Mutating a nanobody against an SRPBCC family protein

The target is an SRPBCC family protein from an Actinomycetes bacterium.

Target sequence: MPPRPSYRTFVVERHIGAPRVVVWETLLDFLFEVAHGYTVPGDPPPHGPGAEIHFRLGQWDLVERTLTLEPPWRRVYEIVAGAPVKLYQATTALRDDGDECLFVWSYLADIHNDGSSDDFLERARAAITAAADMVVARVQ

Starting nanobody, numbered sequentially along the chain: QVQLVETGGGLVQPGGSLRLSCTASGFTISKNYATWYRQAPGKQRELVAVITKSGRSTNYTDSVRGRFTISRDNTKNMVYLQMNSLKPEDTAVYYCNVGKKSSWGQGTQVTVSS

All structures and binding outcomes here are computed predictions, not experimental measurements.

1. What happens with Y to H at position 33 and K to Y at position 100, where the binder's Y33 rests on target A18, P19 and V22, and its K100 grazes target G17 and E100? The pair is predicted to be strongly deleterious and is dropped. No reliable complex emerges, and neither mutation can be blamed alone.

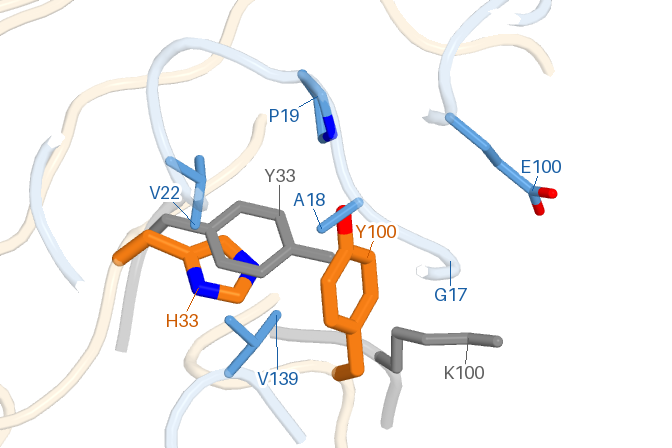
Y to H at position 33 and K to Y at position 100 near target G17, P19, V22 and E100, with old side chains gray, new ones orange and target residues blue. Each close-up shows one of several predicted models, with close polar atoms joined by dashes; the text goes by what most predictions agree on, which may be fewer bonds.

2. The binder's K53 backbone hydrogen-bonds to target E25, and its R56 forms a salt bridge with target D29. How do K to P at position 53 and R to S at position 56 fare? They are predicted to weaken binding greatly, leaving the docking uncertain. Proline lacks a backbone NH and serine lacks a charge, so either loss could matter.

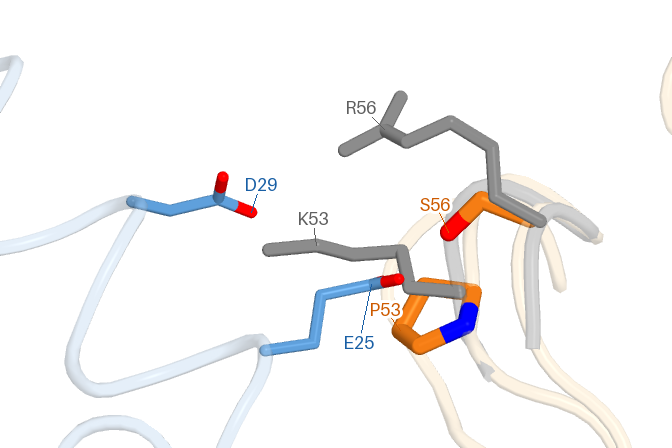
K to P at position 53 and R to S at position 56, near target E25 and D29.

3. What if R to S at position 56 comes instead with S to H at position 54, whose serine bonds to target E25 through backbone and hydroxyl? The prediction is strongly deleterious, with no dependable pose. Histidine may crowd E25, though the lost arginine could also contribute.

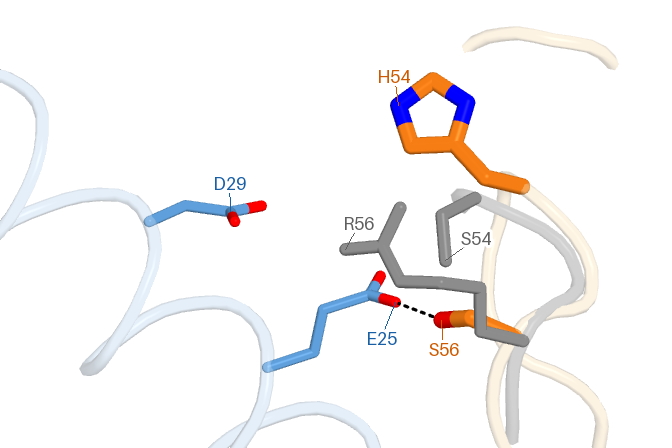
S to H at position 54 and R to S at position 56, near target E25 and D29.

4. How does S to G at position 54 do alone, given that serine's two bonds to target E25? It is predicted to be neutral, so the starting design stays. G54 makes no lasting contact, and binder T52 leaves target V21. Binder R56 settles against E25, perhaps compensating.

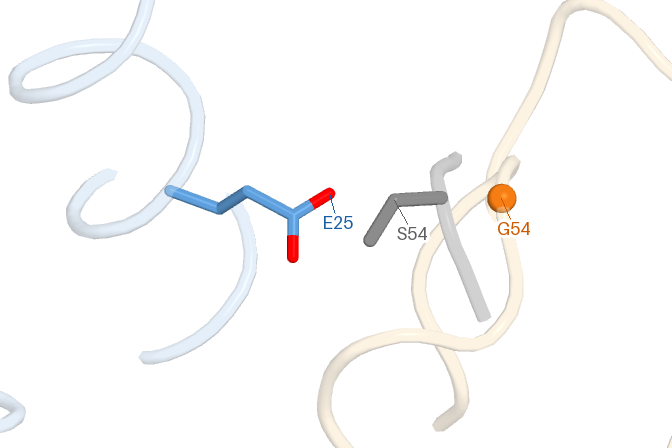
S to G at position 54, beside target E25.

5. The binder's N32 and K101 have no consistent target contact. What follows from N to K at position 32 and K to L at position 101? Together they are predicted to strengthen binding, and this becomes the best design so far. K32 only brushes target Q140 and L101 finds no steady partner, so the contacts do not explain the gain.

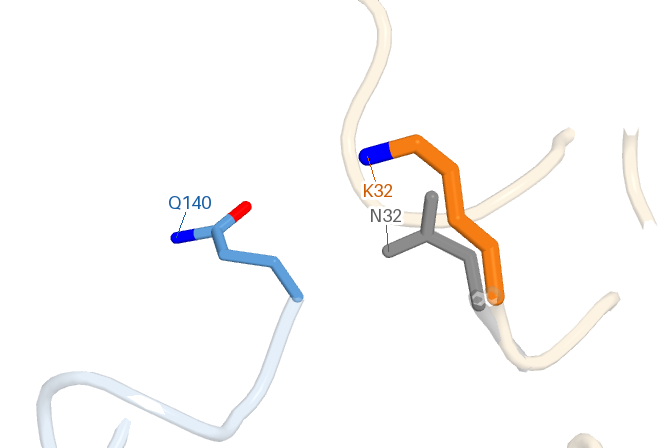
N to K at position 32, near target Q140.

6. Binder Y33 lies against target A18, P19 and V22, while binder T52 touches target V21 and V22 and bonds to E25. What about Y to W at position 33 with T to S at position 52? The pair is predicted to be neutral and is not kept. W33 retains all three contacts, and S52 keeps the hydrogen bond but loses the packing. Binder S57 gains bonds to E25 as S54 loses its backbone bond, so the changes may cancel.

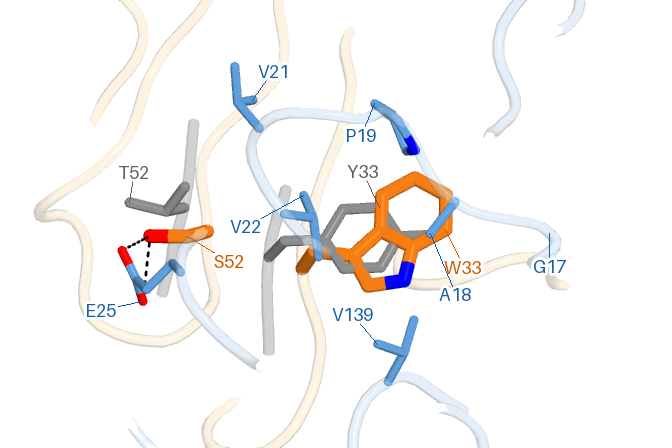
Y to W at position 33 and T to S at position 52, near target P19, V21, V22 and E25.

7. What does S to Y at position 57 do, where serine only skims target V21 and E25? It is predicted to be beneficial and is carried forward. Y57 nestles against target V21, W24, E25 and P71 and hydrogen-bonds to W24. Binder K53 gains a backbone bond to E25 and a salt bridge with target D29, and binder N59 meets V21. The ring probably covers surface that serine cannot reach, steadying the CDR2 loop.

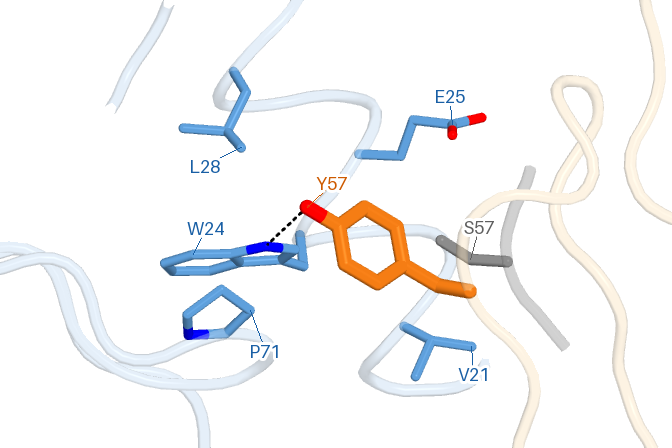
S to Y at position 57, among target V21, W24, E25, L28 and P71.

8. Binder T52 now sits against target V21 and E25, hydrogen-bonding to the latter. How does T to G at position 52 fare? Binding is predicted to weaken sharply. G52 hardly reaches either residue. Binder Y57 picks up target L28 but loses its bond to W24, and binder N59 leaves V21, suggesting that threonine also positions its neighbours.

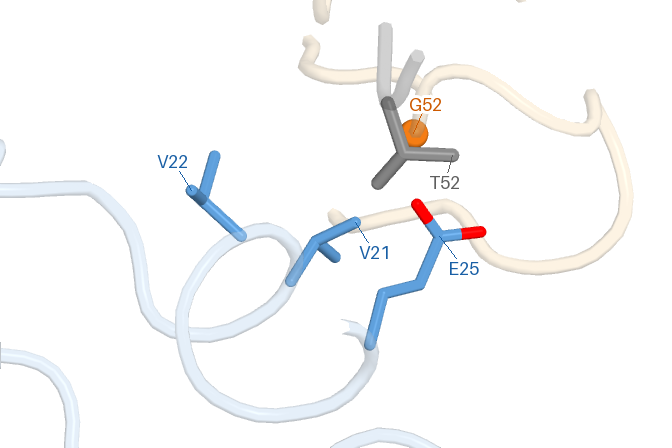
T to G at position 52, near target V21, V22 and E25.

9. What comes of Y to H at position 33 alone, with tyrosine now resting on target P19 and V22? The mutation is predicted to be deleterious. H33 holds only V22, probably because the smaller, more polar ring covers this nonpolar patch less well.

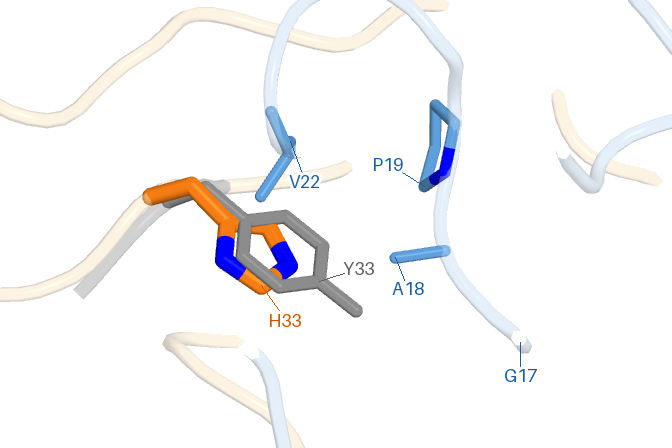
Y to H at position 33, near target A18, P19 and V22.

10. And Y to W at position 33, replacing the same tyrosine over target P19 and V22? This is predicted to be neutral, and tyrosine stays. W33 keeps both contacts and adds target A18. A large aromatic ring seems sufficient, with no evident reward for the extra contact.

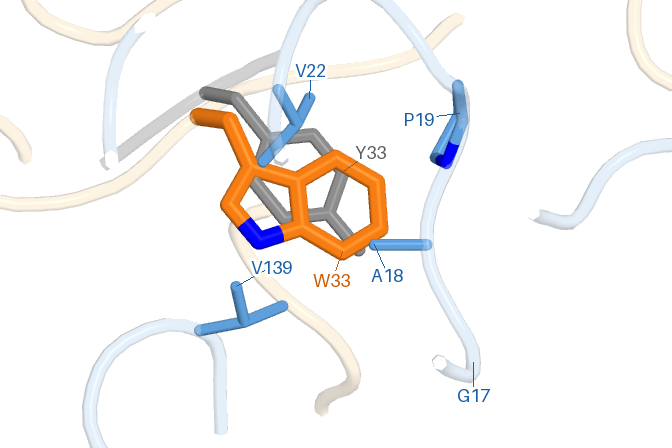
Y to W at position 33, near target A18, P19 and V22.

11. The binder's T52 and S54 both hydrogen-bond to target E25. What happens with T to N at position 52 and S to P at position 54? They are predicted to weaken binding severely, and no trustworthy complex results. Proline cannot donate serine's bonds and asparagine may fit poorly, but their effects cannot be separated.

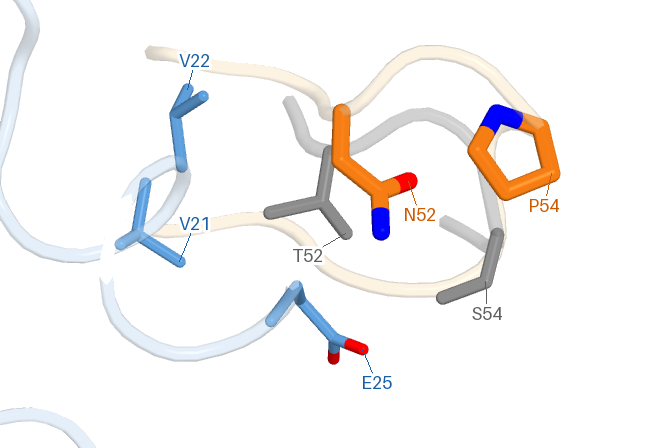
T to N at position 52 and S to P at position 54, near target V21, V22 and E25.

12. Binder K53 bonds to target E25 and pairs with target D29, while binder R56 now just grazes E25. How do K to V at position 53 and R to G at position 56 compare with the best design so far? They are predicted to be deleterious. V53 keeps the backbone bond, and G56 remains peripheral. The lost salt bridge is a plausible cause, although glycine may also loosen the loop.

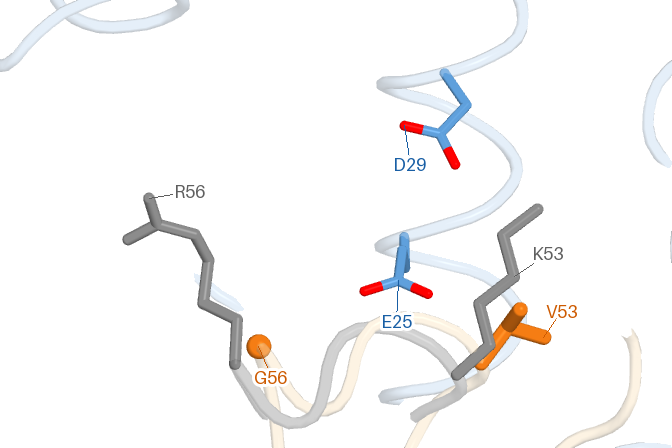
K to V at position 53 and R to G at position 56, near target E25 and D29.

13. What is the effect of S to L at position 54, where serine bonds twice to target E25? It is predicted to be strongly deleterious. L54 scarcely meets E25, binder K53 loses target E25 and D29, and binder Y57 slips off target V21. Since glycine is tolerated in step 4, bulk is a likelier problem than the missing hydroxyl.

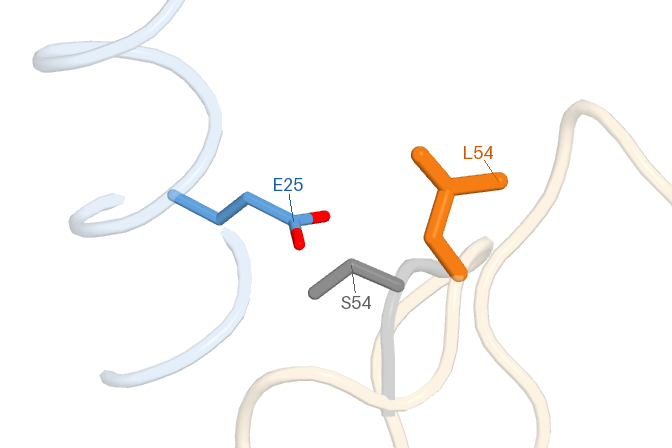
S to L at position 54, beside target E25.

14. What about R to N at position 56, where arginine lightly touches target E25? The predicted effect is neutral, and arginine stays. N56 makes the same glancing contact, so this design appears not to need a charge there.

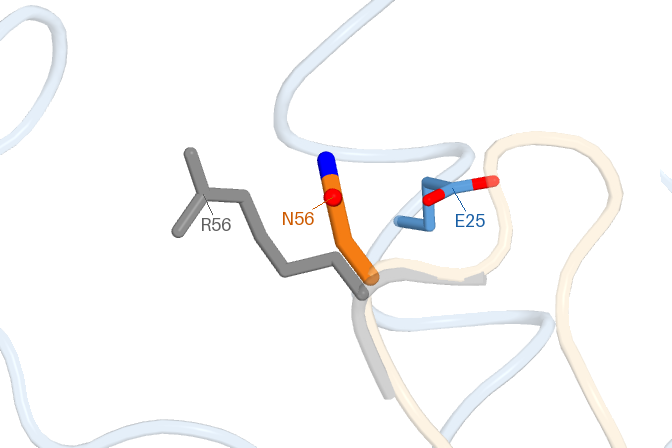
R to N at position 56, beside target E25.

15. How does Y to E at position 33 fare, replacing the ring that covers target P19 and V22? Binding is predicted to weaken greatly, and the nanobody has no convincing placement. A carboxylate is probably costly to bury against these nonpolar residues.

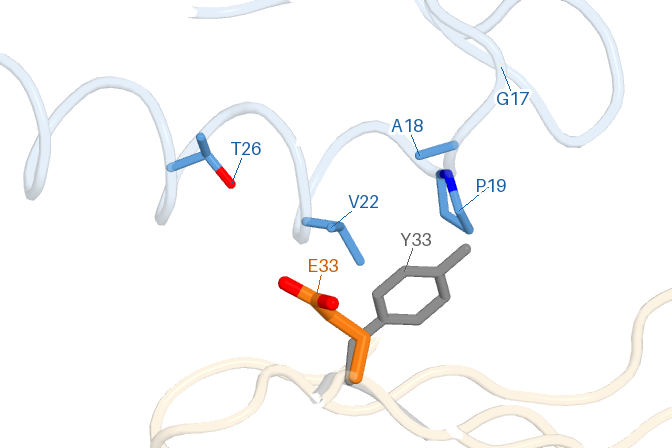
Y to E at position 33, near target A18, P19 and V22.

16. What does Y to F at position 33 do at that same contact with target P19 and V22? It is predicted to be deleterious. F33 keeps only V22. Because tryptophan is tolerated without a hydroxyl, reaching P19 may be what counts.

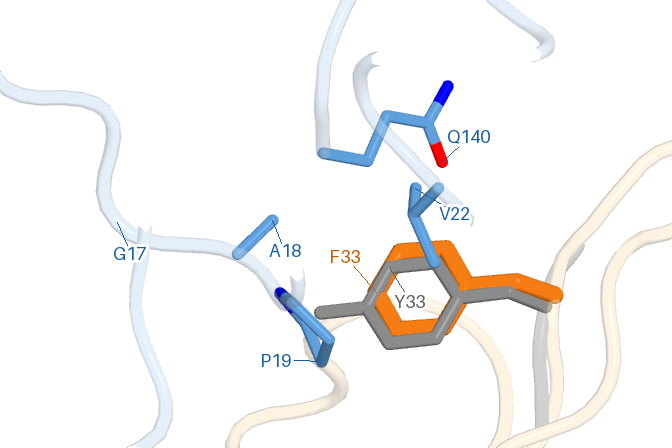
Y to F at position 33, near target A18, P19 and V22.

17. What follows from T to R at position 52 and S to D at position 54, replacing two hydroxyls bonded to target E25? The pair is predicted to be strongly deleterious, with no credible docking. Arginine may be too long and aspartate may repel E25, but neither is tested alone.

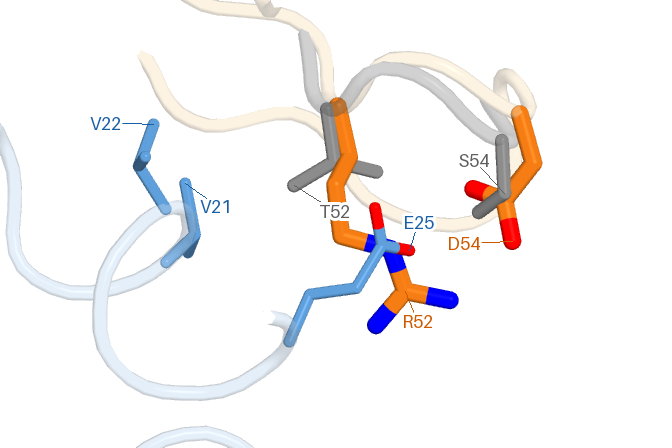
T to R at position 52 and S to D at position 54, near target V21, V22 and E25.

The best design overall comes from step 7 and carries N to K at position 32, S to Y at position 57 and K to L at position 101. It is predicted to bind far better than the start, with a confidently modelled interface.

Final sequence: QVQLVETGGGLVQPGGSLRLSCTASGFTISKKYATWYRQAPGKQRELVAVITKSGRYTNYTDSVRGRFTISRDNTKNMVYLQMNSLKPEDTAVYYCNVGKLSSWGQGTQVTVSS

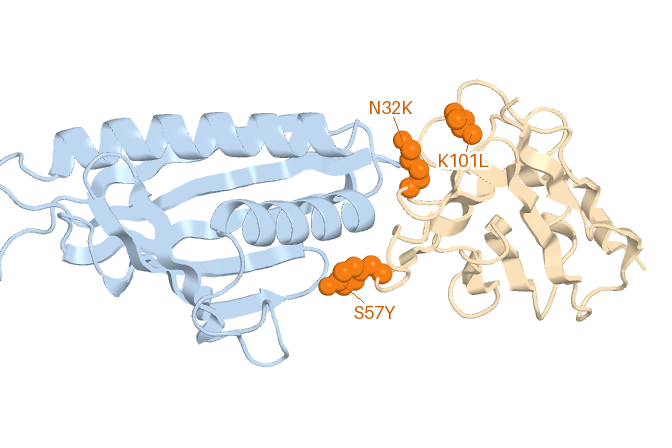
The final complex, with the target pale blue, the binder pale orange and side chains that differ from the start as orange spheres.

The predictions favor a binder whose CDR2 surrounds the target's helical E25 with hydrogen-bond donors, using a small hydroxyl-bearing residue at position 52, a small residue at 54, and the backbones of 53 and 54. They favor tyrosine at 57 against target V21, W24 and P71, probably lysine at 53 opposite target D29, and tyrosine or tryptophan at 33 over target P19 and V22. Binder L47, V50, N59 and K100 add contacts whose individual worth is untested, while position 56 accepts asparagine. The changes to avoid, by these predictions, are glycine at 52, bulk at 54, smaller rings or an acid at 33 and, less certainly, proline at 53 or 54.